Scientist: The target is a phage protein, with this sequence: MTAAVGFPDAEQVAENLLADLGYACKWLPDDLEANLPVLLVTRIGGTDDGVTDRAEVQVDVWHVDRPQAWALASKVRDRINVLASGGDVAGVWVDHARVLVAGQQIPTENPDDRRVVQTVRIDMRPPL

The starting binder is an 88-residue minibinder: MTKEEALEILEELAEDPDIDLAERFGGSNEEKLEPLLTAAIVAYQLGDGDLDNKVWDAMHEVFNDLYDEDPEAAKAFAERMVEAFKAQ

Predicted structure:
Amino acid sequence: MTAAVGFPDAEQVAENLLADLGYACKWLPDDLEANLPVLLVTRIGGTDDGVTDRAEVQVDVWHVDRPQAWALASKVRDRINVLASGGDVAGVWVDHARVLVAGQQIPTENPDDRRVVQTVRIDMRPPL
Amino acid sequence: MTKEEALEILEELAEDPDIDLAERFGGSNEEKLEPLLTAAIVAYQLGDGDLDNKVWDAMHEVFNDLYDEDPEAAKAFAERMVEAFKAQ
């Protein structure tokens, strides 16, 4: 009996990939300030062709101030780019990853804009 | 670039928001980032959110281009940027 076949959870893979950079999560903590820096991962799209899942994942970073949030966003890009030729993330093989939309600020009337948003793609296949 | 020169550029930007700051400075992407950082610090000190956002948009554009060319130089700049703002 073959076990059920499915693609890895892209949000879990992204969370594991980024876990040493800060508080990586799929849901914002109730006390954001107490957990900074925070990295929120959200699958916003992407499709599979039955062989490869090409997930589009939004990565939001918050830090104590805008420069540090922006620098953290840069580290996220660096981590994603390591997987451009493939790699293992906590036991899940990622075939390819890249940044689709480089870091963007979410401007507000409040000058303390500590959030930077990026969109990445993570390509995965079902485990054998 | 001096802070006085950065103030003059920010005053020009306030009067003409269509100025392309990323093209205002010559040289390589790495060379452009130094005056942009100075402008970002001055905009931060002024507390003007609109000017601050415009400078950061330009700096972000140039930074992304630098990252594509030379990721190590971009990472080094990001570290200098954080330290520069801490010194304020």
């Amino acid at each position: 009996m073959t076990a059920a076949v499915g693609f890895p959870d892209a949000e879990q893979v992204a969370e594991n990939l980024l876990a040493d950079l800060g508080y990586a999560c799929k849901w914002l903590p109730d006390d954001l300030e107490a957990n900074l820096p925070v990295l929120l991962v959200t699958r916003i799209g992407g499709t599979d062709d039955g062989v490869t899942d090409r997930a589009e994942v939004q990565v939001d970073v918050w830090h104590v101030d805008r420069p540090q949030a922006w620098a953290l966003a840069s580290k996220v890009r660096d981590r994603i780019n390591v997987l451009a030729s493939g790699g293992d993330v906590a036991g899940v093989w990622v075939d390819h990853a890249r940044v689709l939309v480089a870091g963007q600020q979410i401007p507000t009337e409040n000058p303390d804009d500590r959030r930077v948003v990026q969109t990445v793609r993570i390509d995965m296949r079902p485990p054998l | 670039m001096t802070k006085e020169e950065a103030l003059e550029i920010l005053e020009e930007l306030a009067e003409d928001p269509d100025i392309d700051l990323a093209e205002r400075f010559g040289g390589s992407n790495e060379e452009k980032l130094e005056p942009l950082l100075t402008a970002a610090i001055v905009a931060y000190q002024l507390g003007d959110g609109d000017l601050d956002n415009k400078v950061w948009d330009a700096m972000h554009e140039v930074f992304n281009d630098l990252y594509d060319e030379d990721p190590e130089a971009a990472k080094a700049f990001a570290e200098r940027m954080v330290e520069a703002f801490k010194a304020q």

Where is the site?

Colleague: Mainly on a helical stretch of the target, from Arg66 to Asn81, which faces the binder's third and fourth helices. All the structures and outcomes here come from computation, not measurement.

Scientist: The first round tries V82N. Binder Val82, in helix 4, rests against target Pro67 and Gln68.

Colleague: It underperforms badly in silico, with no reliable binding pose. A polar amide probably suits the proline ring poorly.

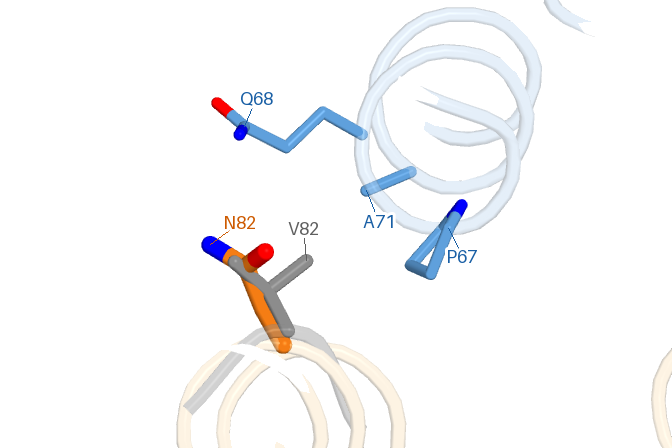
V82N overlaid on the reference pose near target Pro67, Gln68 and Ala71, with the old side chain gray, the new orange and target residues blue. Only one of the repeated predictions is pictured each time, with dashes for its possible hydrogen bonds; only those that persist from model to model count as bonds in the text.

Scientist: And F63A? Binder Phe63, in helix 3, lies against target Trp70 and Ser74.

Colleague: That is predicted to be very damaging, leaving the pose uncertain. Alanine may leave a gap there.

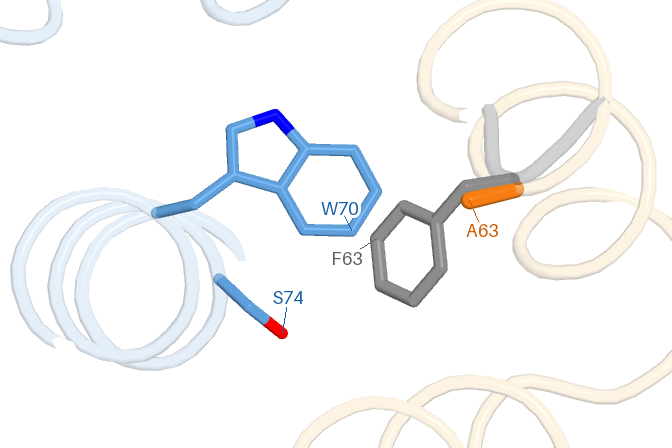
F63A overlaid on the reference pose, with target Trp70 and Ser74.

Scientist: What about M81F? Binder Met81, in helix 4, touches target Pro67.

Colleague: It falls far below the reference in silico and has no dependable pose. A rigid ring may not fit where flexible methionine does.

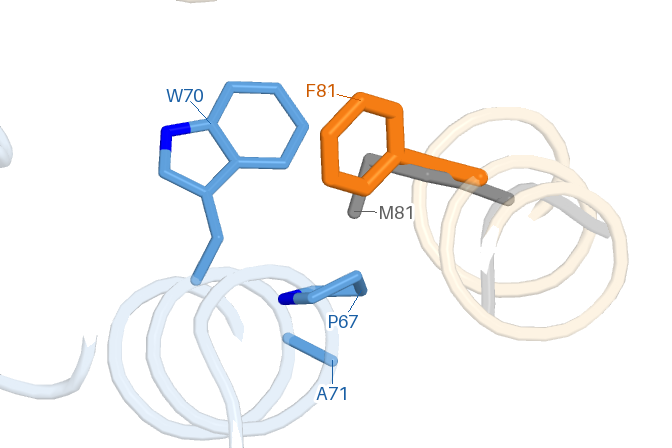
M81F beside target Pro67, Trp70 and Ala71.

Scientist: F63E puts an acid in place of the ring contacting target Trp70 and Ser74.

Colleague: The prediction is heavy damage, with no convincing placement. Burying a charge beside tryptophan is probably costly.

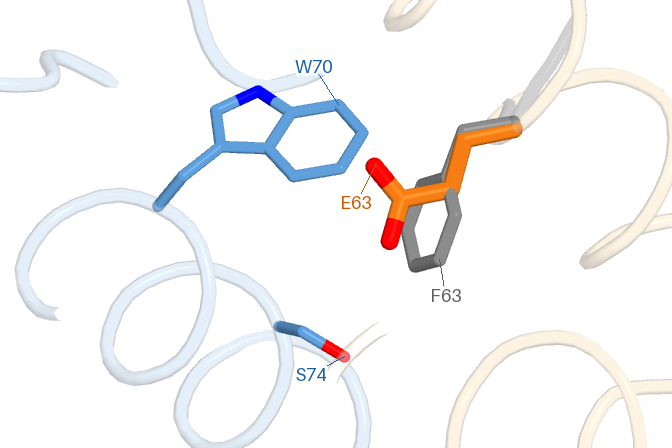
F63E overlaid on the reference pose, with target Trp70 and Ser74.

Scientist: M59A/F63L changes that same ring along with binder Met59, a helix 3 residue without a stable target contact.

Colleague: The pair greatly underperforms in silico, and the pose is unresolved. Either mutation could be responsible.

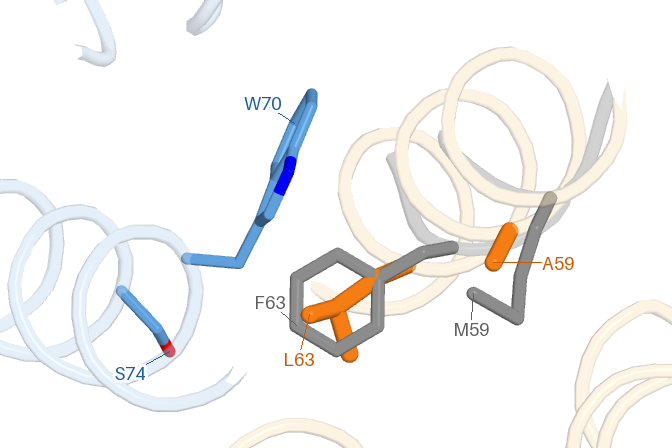
M59A/F63L near target Trp70 and Ser74.

Scientist: How about Y67E? Binder Tyr67, in helix 3, leans on target Arg77 and hydrogen-bonds to the backbone of target Asp78.

Colleague: It is predicted to be damaging, with no trustworthy pose. Glutamate gives up the ring and may repel that aspartate.

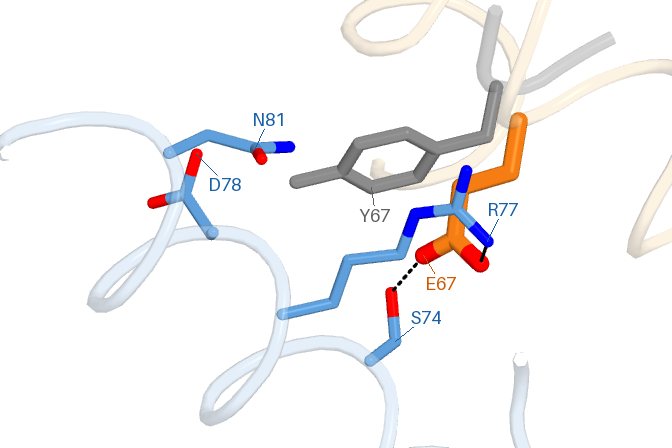
Y67E with target Ser74, Arg77, Asp78 and Asn81.

Scientist: And F77Y? Binder Phe77, in helix 4, makes no consistent target contact.

Colleague: It underperforms in silico, without a settled pose. The contacts don't explain why.

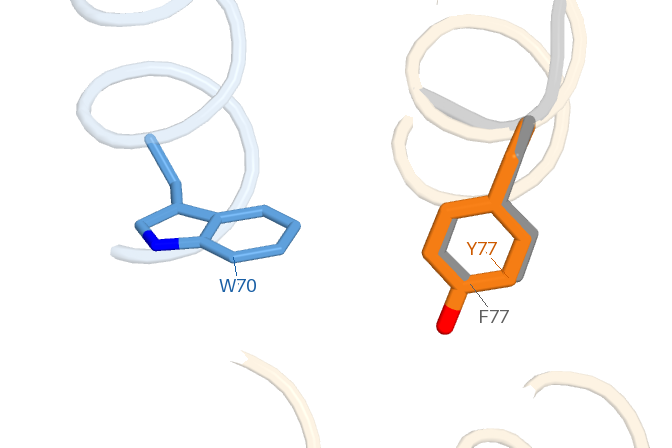
F77Y overlaid on the reference pose, near target Trp70.

Scientist: Now N53D/A78I. Binder Asn53, in helix 3, hydrogen-bonds to target Arg66, while binder Ala78, in helix 4, grazes target Ala71.

Colleague: This outperforms in silico and becomes the reference. Asp53 forms a salt bridge with target Arg66 and a backbone hydrogen bond with target Gln105, though it approaches the target's negative Asp113. Ile78 packs against target Trp70 and Ala71, and binder Met59 and Phe77 now reach Trp70 too. Charge pairing, fuller packing or both may help.

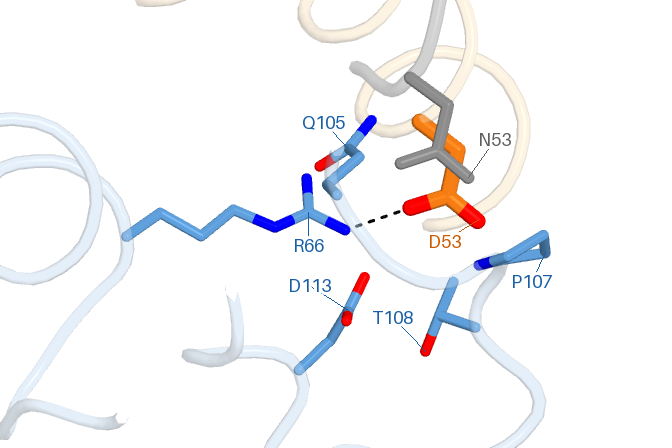
The N53D mutation with target Arg66, Gln105, Pro107, Thr108 and Asp113.

Scientist: What does F63M do? Binder Phe63 currently sits against target Trp70.

Colleague: It is predicted to be tolerated, about level with the reference, which stays. Methionine keeps that contact, suggesting a ring is unnecessary.

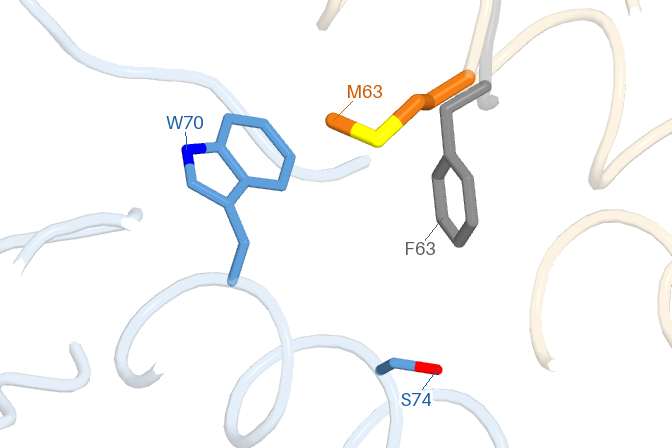
F63M beside target Trp70 and Ser74.

Scientist: And G49K? Binder Gly49, in helix 3, has no lasting target contact.

Colleague: Predicted to be advantageous, it carries forward. Lys49 lands near the target's similarly charged Arg66, which hardly explains a gain, and binder Lys75 regains packing on target Asp78. Replacing glycine might steady the helix.

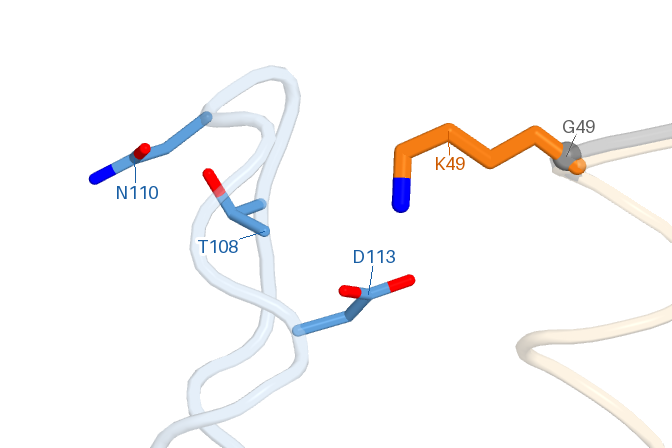
G49K with target Thr108, Asn110 and Asp113.

Scientist: F63N swaps the ring against target Trp70 for a small amide.

Colleague: It outperforms by a wide margin in silico and is the new reference. Asn63 has no steady target contact, but binder Asn64 gains a backbone hydrogen bond with target Arg77, and binder Val82 packs against target Pro67. The helices may settle differently. Alanine and glutamate were tried before Ile78 and the other retained mutations, so the surroundings may matter as much as the side chain.

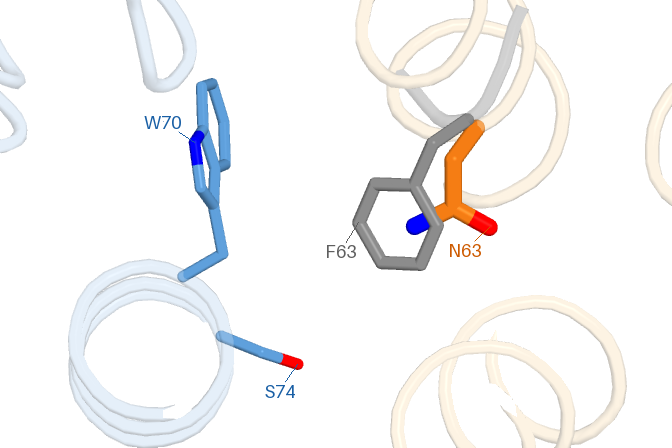
F63N beside target Trp70 and Ser74.

Scientist: Consider D52N/Y67R, in helix 3. Binder Asp52 forms a salt bridge with target Arg66, and binder Tyr67 contacts target Arg77 and Asp78.

Colleague: Together they are predicted to be severely damaging. Asn52 only brushes target Arg66. Binder Arg67 pairs with target Asp78 and hydrogen-bonds to target Ser74, but lies against the target's positive Arg77. The lost bridge, repulsion or both could be at fault.

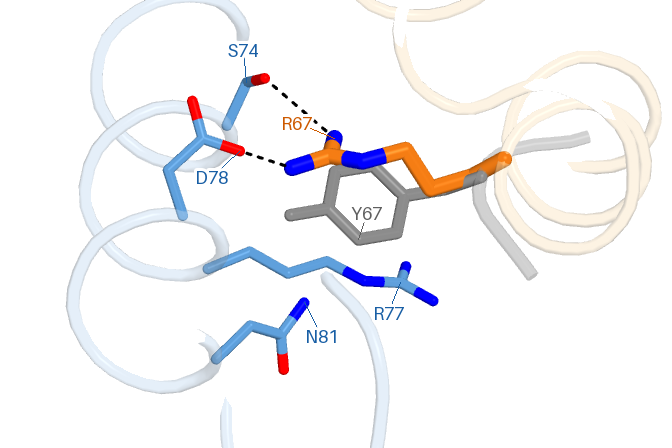
The Y67R mutation with target Ser74, Arg77, Asp78 and Asn81.

Scientist: What about V82Y, where the binder's valine meets target Pro67?

Colleague: In silico it underperforms sharply. Tyr82 touches target Pro67 and Gln68, but binder Asn64 loses its backbone bond with target Arg77. Taken with V82N, this suggests a spot for something compact and nonpolar.

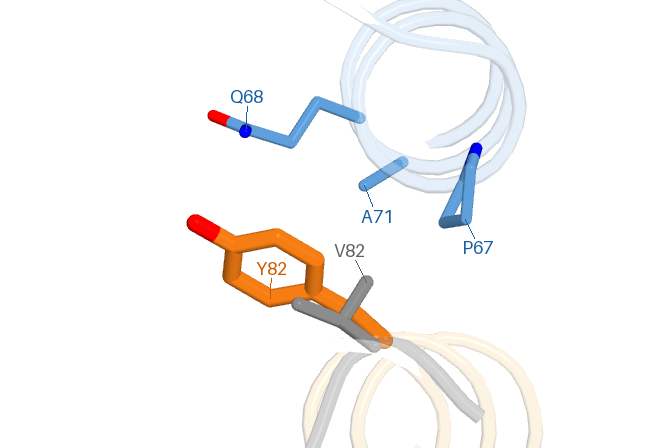
V82Y with target Pro67, Gln68 and Ala71.

Scientist: I78A restores the starting residue. Binder Ile78 now packs against target Ala71 and Ser74.

Colleague: The predicted damage is large. Alanine reaches only Ala71, and binder Asn64 loses a hydrogen bond to the backbone of target Gly103. Isoleucine's bulk seems to matter in its own right.

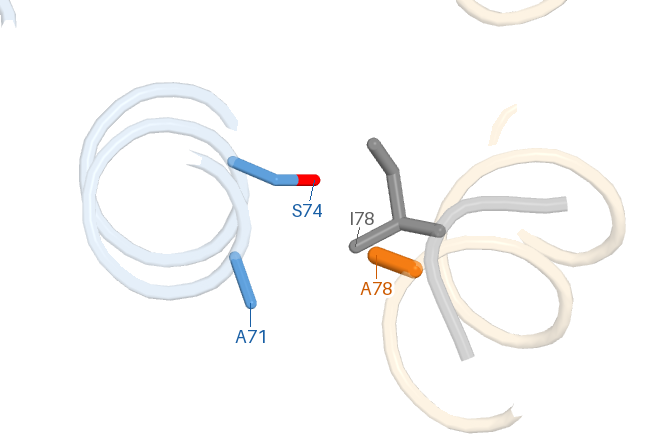
I78A beside target Ala71 and Ser74.

Scientist: And K49M/D68N? Binder Lys49 is near target Arg66, and binder Asp68, in helix 3, forms a salt bridge with target Arg77.

Colleague: That pair underperforms in silico. Met49 makes no regular contact, and Asn68 offers the target's arginine only a hydrogen bond. Their effects can't be separated.

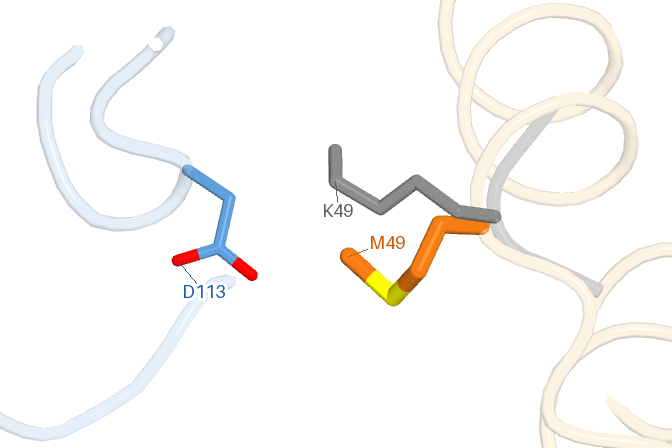
The K49M mutation near target Asp113.

Scientist: D68Y also replaces the aspartate paired with target Arg77.

Colleague: It is predicted to be advantageous and is kept. Tyr68 packs against and hydrogen-bonds to target Asn81, while binder Asn63 picks up a hydrogen bond to target Arg77. These apparently outweigh the lost salt bridge and two hydrogen bonds lost at binder Asn64.

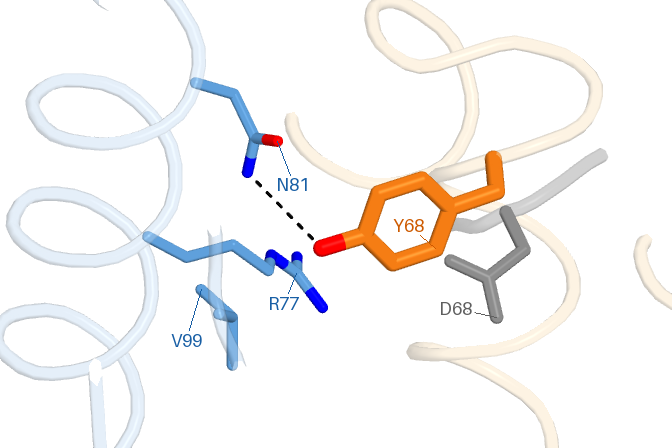
D68Y with target Arg77, Asn81 and Val99.

Scientist: Which design comes out best?

Colleague: The one carrying G49K/N53D/F63N/D68Y/A78I. It far outperforms the start in silico, with a confidently modelled interface. Its sequence is: MTKEEALEILEELAEDPDIDLAERFGGSNEEKLEPLLTAAIVAYQLGDKDLDDKVWDAMHEVNNDLYYEDPEAAKAFIERMVEAFKAQ

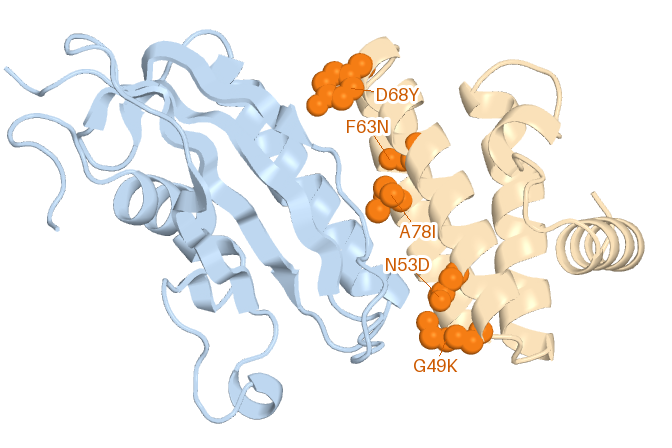
The final complex, with the target pale blue, the binder pale orange and side chains differing from the start as orange spheres.

Scientist: So what does this target want?

Colleague: The predictions favor a nonpolar center with polar partners at both ends. Binder Trp56, Met81, Val82 and Phe85 surround target Pro67, Trp56 and His60 cover target Trp70, and Ile78 fills the space by target Ala71 and Ser74. Trp56, His60 and Phe85 are never varied, so their role rests on contacts alone.

At one end, the favored design pairs acids at binder positions 52 and 53 with target Arg66, and has lysine at 49 for unclear reasons. At the other, tyrosines at binder positions 67 and 68 combine packing with hydrogen bonds along target Arg77, Asp78 and Asn81, aided by Asn63 and Lys75.

On the binder, the predictions argue against asparagine or tyrosine at 82, phenylalanine at 81, alanine at 78, tyrosine at 77 and glutamate at 67, and possibly arginine at 67 or losing the acid at 52. Position 63 favors asparagine in the later setting, while alanine and glutamate fare poorly in the starting one.